# Side chains at the interface of a CBS domain minibinder

The target was a CBS domain-containing protein from the Terrabacteria group. The site spanned several of its helices and neighboring loops, mixing nonpolar surface with charged side chains. The binder was a 66-residue minibinder with two helices.

Target sequence: MKVKEIMSKDVACLTPEDSIEKAAQLMKQYNVGSIPVCSNKMINGIVTDRDIALRSVASGQDSAQTKVRNIMTSNPTVGNPEMDVHDAAEIMSREQIRRLPIVENNSLVGIVSLGDISLEPILSDNAQDALKSISEPTGNQM

Starting binder: SERIRFYRELIEMLESQIAQYELQIRMFVAFDGPDSPLTLRMKRFLRDEQRLNREAIRLLEEAIAQ

Predicted structure:
């Protein structure tokens, strides 16, 4: 299965000048742990809930108005739409990231998460039947 | 205050992600087993998120106590 088959194509993005408060609000709204930071349809970075939380917790001082460019990961690891989903999951595991921006011809075209890959059997015809089929090993196990 | 509001938003964001991780780990355990590399990475993400959430709750409590 290729990443383009399961990736989200409607990607919410921040600008480098957006605040970490706005970043946290968007993460809550879209129920995601990271958001790409973009300029002119090109990815500049990625900001994570961990980045926001660690700054607030570690410093003991917070500024909800801190700009995402000040905490984001610049030049983030990216994938391509033709990539196999398990190779994408391996990259995300190795790089310790939860979402992988997908770039084609220097443009952000999608995003895929470890959550999307964990739900791959659920993305089939019936999630309940798929879970039941996979959860029932060849022999009974108790 | 602005600090209290921000810490509440942060906690809500973290708790939402924790719930997602718990579901995702159950799926990875079912598909790949409890000790696969992907399952173990997901469990580490969950532990890190839970730790940050506990710290954020502490910051909220301190802010309320002022």

All structures were modelled, and every statement about binding comes from a prediction for the interface, not a measurement. Replacements always refer to the binder, and each mutant was compared with the parent sequence, the best design up to that point.

## 1. M13R, Q17K, Q20T

On the first helix, M13 packed against target A24, M27 and D49, Q17 hydrogen-bonded to target N31 and G33, and Q20 bonded to the target N31 backbone. Computed binding went down, and no reliable pose emerged. Charge in methionine's largely nonpolar niche or lost hydrogen bonds could have been responsible.

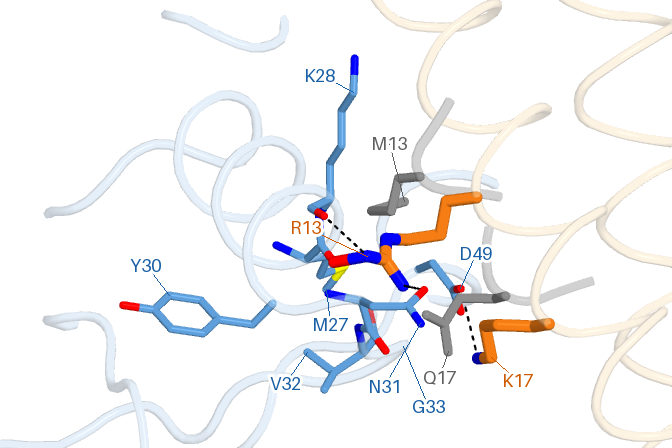
M13R and Q17K near target M27, N31 and D49, with old side chains gray, new ones orange and target residues blue. Dashes in these pictures mark polar contacts in a single prediction; the discussion ignores those that don't recur across predictions.

## 2. Q17H, Q24L, P37E

Q17 bonded to the target's N31–G33 loop, Q24 grazed target G115, and P37, on the second helix, made no lasting contact. The mutant was expected to enhance affinity greatly and became the parent sequence. The pose shifted: H17 hydrogen-bonded to target D49, L24 packed on target L114, and E37 stayed clear. Any of these replacements could have driven the gain.

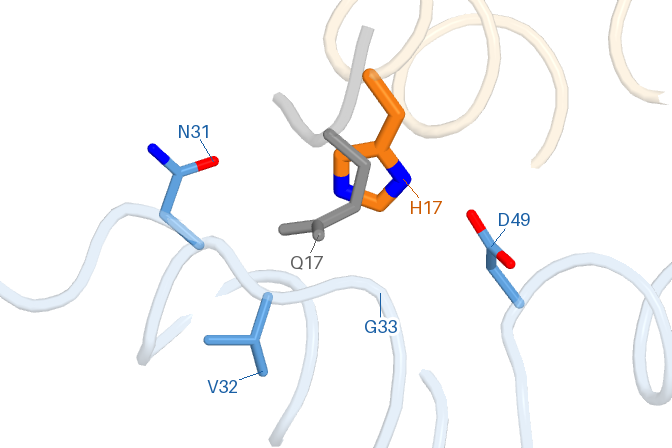
Q17H beside target N31, V32, G33 and D49.

## 3. R41L

R41 formed a salt bridge with target E90 and a hydrogen bond with target S93. Computed binding fell sharply, leaving no dependable pose. Leucine can make neither interaction, which probably explained the loss.

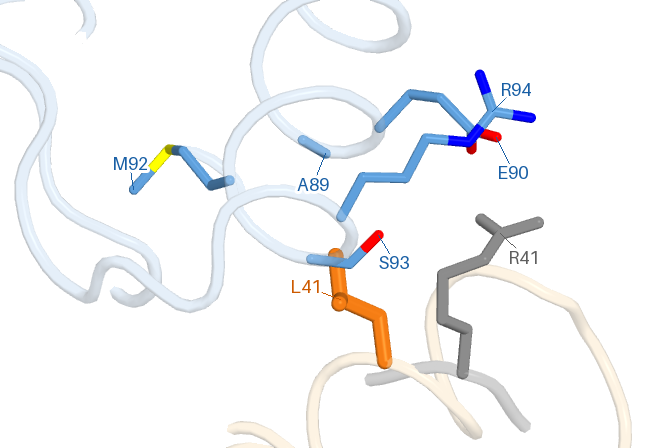
R41L, laid onto the parent's pose, near target E90, S93 and R94.

## 4. H17Q

H17 lay against target D49 and hydrogen-bonded to it. Restoring glutamine raised computed binding, and this mutant became the parent sequence. Q17 again bonded to target N31 and G33, while binder S16 and Q20 regained bonds to target N31. A flexible amide that both donates and accepts hydrogen bonds apparently suited this loop better than histidine's ring.

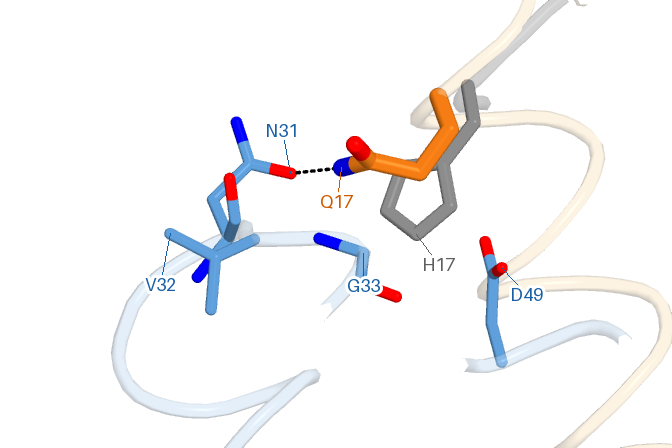
H17Q with target N31, V32, G33 and D49.

## 5. F31Y, D32A, E49A

F31 packed on target L119 and I122, D32 brushed target S118 and P121, and E49 formed salt bridges with target R50 and R98. These replacements were expected to reduce affinity severely, and the pose became uncertain. Removing the acid between the arginines was a plausible cause, though it was not tested alone.

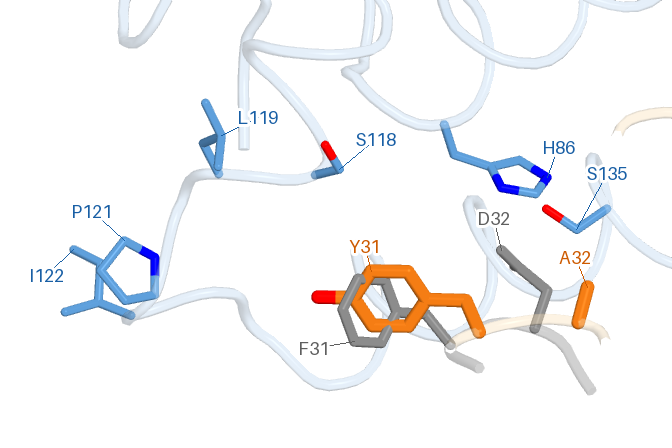
F31Y and D32A near target S118, L119, P121 and I122.

## 6. F6R, L38D, L59K

F6 nestled against target E21, A24, I52 and S63. L38 barely reached target H86 and A89, and L59 skimmed target L54 and V57. Computed binding dropped steeply. R6 instead touched target A64, D38 made no steady contact, and K59 lay on target L54. Trading nonpolar side chains for charges likely weakened packing.

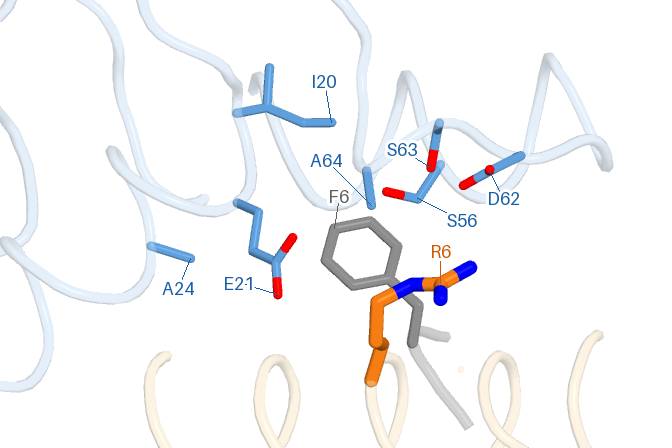
F6R near target E21, A24, S63 and A64.

## 7. L24Q

L24 packed on target L114. Computed binding was essentially unchanged, so the parent sequence stayed. Q24 only grazed target L114 and G115.

This mutant differed from the start by P37E alone, pointing to that replacement as the source of the early gain. Contacts did not explain it; removing proline may have changed how the second helix began.

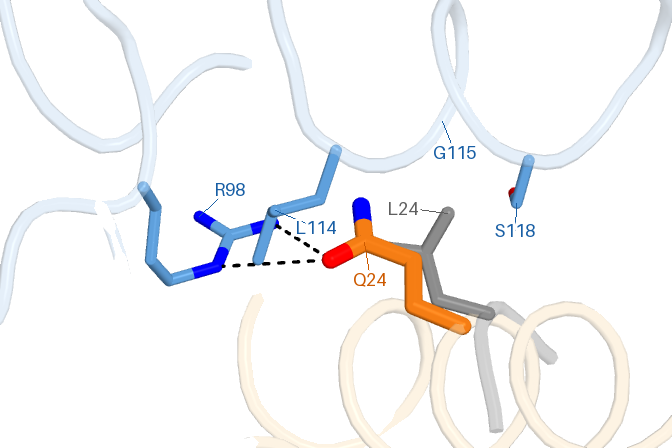
L24Q beside target L114 and G115.

## 8. L14K, F31L, F45Y

L14 touched target D49, F31 covered target L119 and I122, and F45 sat among target S93, Q96, I97 and L114. A large reduction in affinity was expected, with no trustworthy pose. Tyrosine's hydroxyl may have crowded the pocket, but the other replacements could equally have mattered.

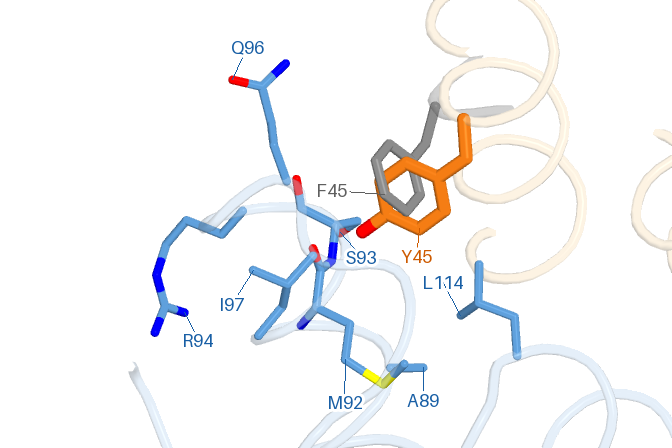
F45Y, laid onto the parent's pose, among target S93, Q96, I97 and L114.

## 9. F6R, F28Y, F45I

F6 contacted the target's A24 and I52 patch, F28 lay on target L114, I117 and S118, and F45 filled the pocket by target I97. Computed binding went far down, and the model found no convincing pose. Altering aromatic contacts at both ends of the site probably disrupted too much packing.

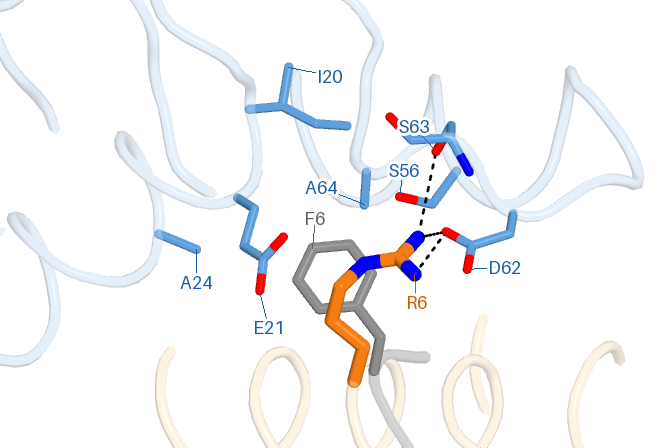
F6R with target I20, E21, A24 and S63.

## 10. R58E

R58, on the second helix, had no stable target contact. Reversing its charge left computed binding about level, and the replacement was not kept. E58 also stayed off the target, consistent with a tolerant, exposed position.

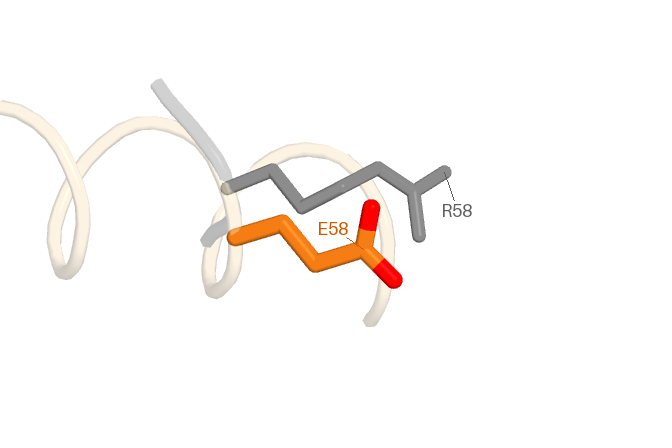
R58E, with no target residue close enough to be drawn.

## 11. Y7R, E12F, L52V

Y7 packed on target S56 and bonded to its backbone, E12 paired with target K28, and L52 leaned on target R50. The mutant was expected to reduce affinity substantially. R7 still bonded to target S56 and V52 still touched target R50, but F12 made no steady contact. Binder F31, F45 and L60 also lost contacts, suggesting a broadly poorer fit.

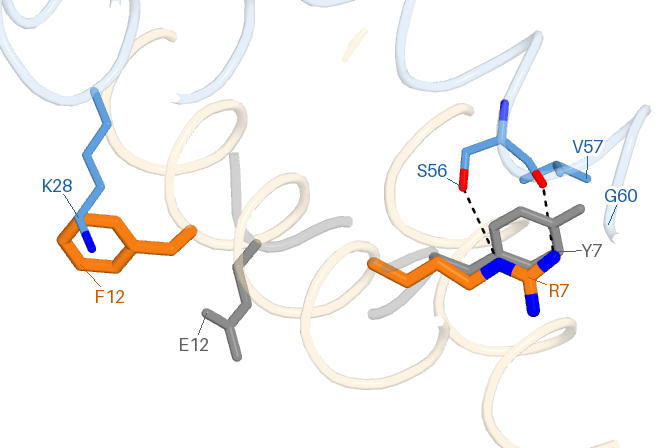
Y7R and E12F near target K28, S56 and V57.

## 12. R3I

R3, near the binder's N-terminus, barely met target G60. Computed binding went down. I3 only brushed target G60, Q61 and S63, and binder E12 and F31 lost contacts with target K28 and L119, respectively. The local contacts offered no clear explanation.

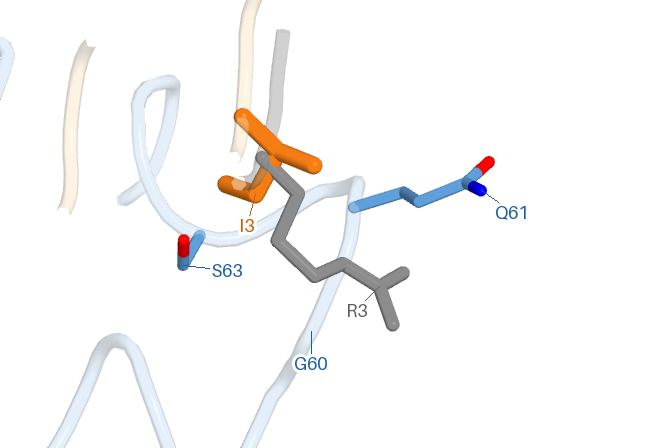
R3I beside target G60, Q61 and S63.

## 13. L24Q, M42V, R58E

L24 touched target L114, M42 packed on target A89 and L114, and R58 made no lasting contact. Together the replacements were expected to enhance affinity, and all entered the parent sequence. Q24 rested on target G115, V42 kept target L114, and E58 remained free.

Because L24Q and R58E had each been neutral, M42V was the likeliest contributor, although a joint effect remained possible. The smaller valine may have made room for binder F28, which now reached target A89.

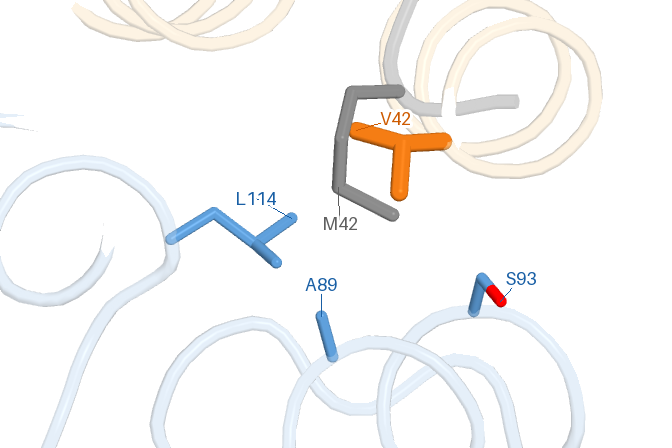
M42V with target A89, S93 and L114.

## 14. Q17D, A30L, L38Q

Q17 bonded to the target's N31–G33 loop, A30 touched target I122, and L38 packed on target H86, A89 and E90. Computed binding hardly moved, and the parent sequence was retained. D17 paired with target R98 but approached the like-charged target D49. L30 lost contact, while Q38 hydrogen-bonded to target H86. New polar interactions may have offset those lost.

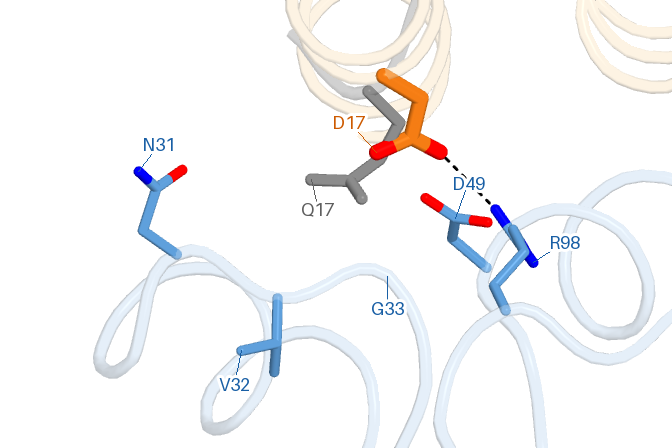
Q17D among target N31, G33, D49 and R98.

## 15. L10F, F31M, L38I

L10 touched target I52, F31 spread over target H86, I117, S118 and P121, and L38 lay by target H86, A89 and E90. Computed binding declined sharply. F10 reached further, including target A24 and M27, but M31 kept only target S118, and I38 lost target H86. Binder F6, Y7 and M13 shed contacts, so the bulkier F10 may have displaced its neighbors.

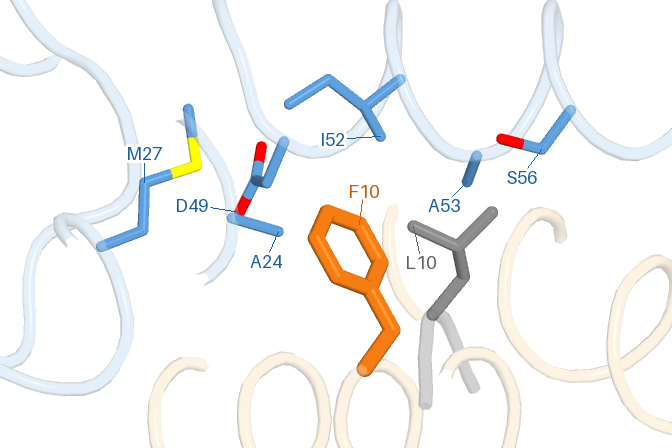
L10F among target A24, M27, D49, I52 and A53.

## 16. Y21E, F31Y, L52I

Y21 packed on and hydrogen-bonded to target R98, F31 covered the target's H86 and P121 patch, and L52 touched target R50. This mutant was expected to reduce affinity. Binder E21 formed a salt bridge with target R98, Y31 added a hydrogen bond to target H86, and I52 kept its contact. These bonds perhaps failed to repay the packing lost by Y21 and binder M27.

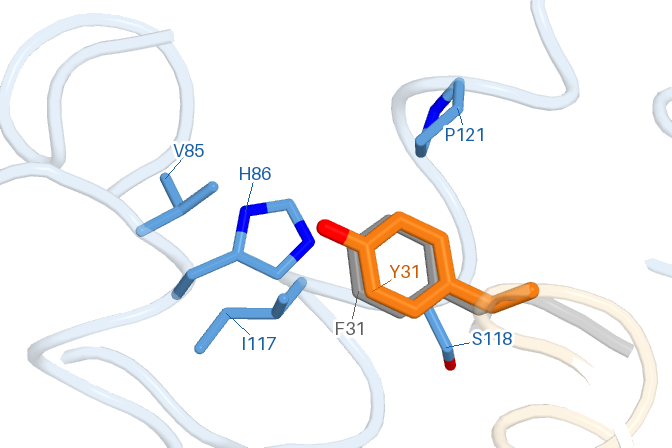
F31Y near target H86, I117, S118 and P121.

## The final design and what the target favored

Mutant 13 was the best overall, differing from the start by P37E, M42V and R58E. Its modelled interface was confident, and its computed binding was far higher.

Final binder: SERIRFYRELIEMLESQIAQYELQIRMFVAFDGPDSELTLRVKRFLRDEQRLNREAIELLEEAIAQ

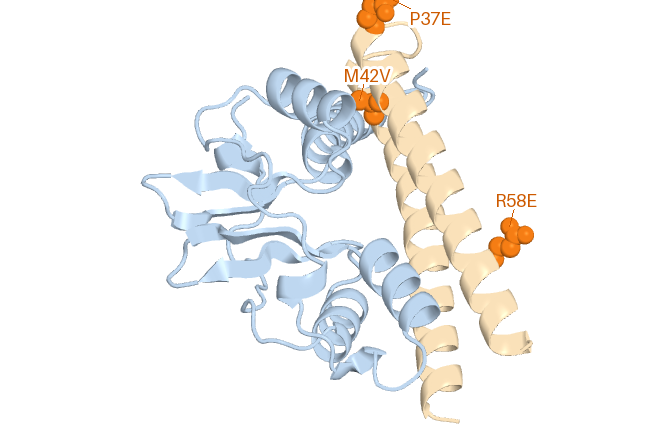
The final complex, with the target pale blue, the binder pale orange and side chains that differ from the start as orange spheres.

The predictions favored nonpolar packing at both ends of the site. Binder F6, L10 and M13 covered the patch around target A24 and I52, while binder F28, F31, V42 and F45 covered the surface around target A89, L114 and I117. Every mutant that replaced one of these phenylalanines fared worse, though always alongside other replacements.

Among polar contacts, single replacements supported arginine at binder position 41, facing target E90, and glutamine over histidine at position 17, facing the target's N31 loop. The final model also placed binder E49 between target R50 and R98, and binder Y21 against target R98. Away from the target, glutamate was favored over proline at binder position 37, while positions 24 and 58 tolerated the alternatives tried.

The predictions argued against nonpolar replacements for binder R3 and R41 and, less directly, against adding charge to the nonpolar patches or enlarging binder L10. An extra contact did not by itself raise computed binding.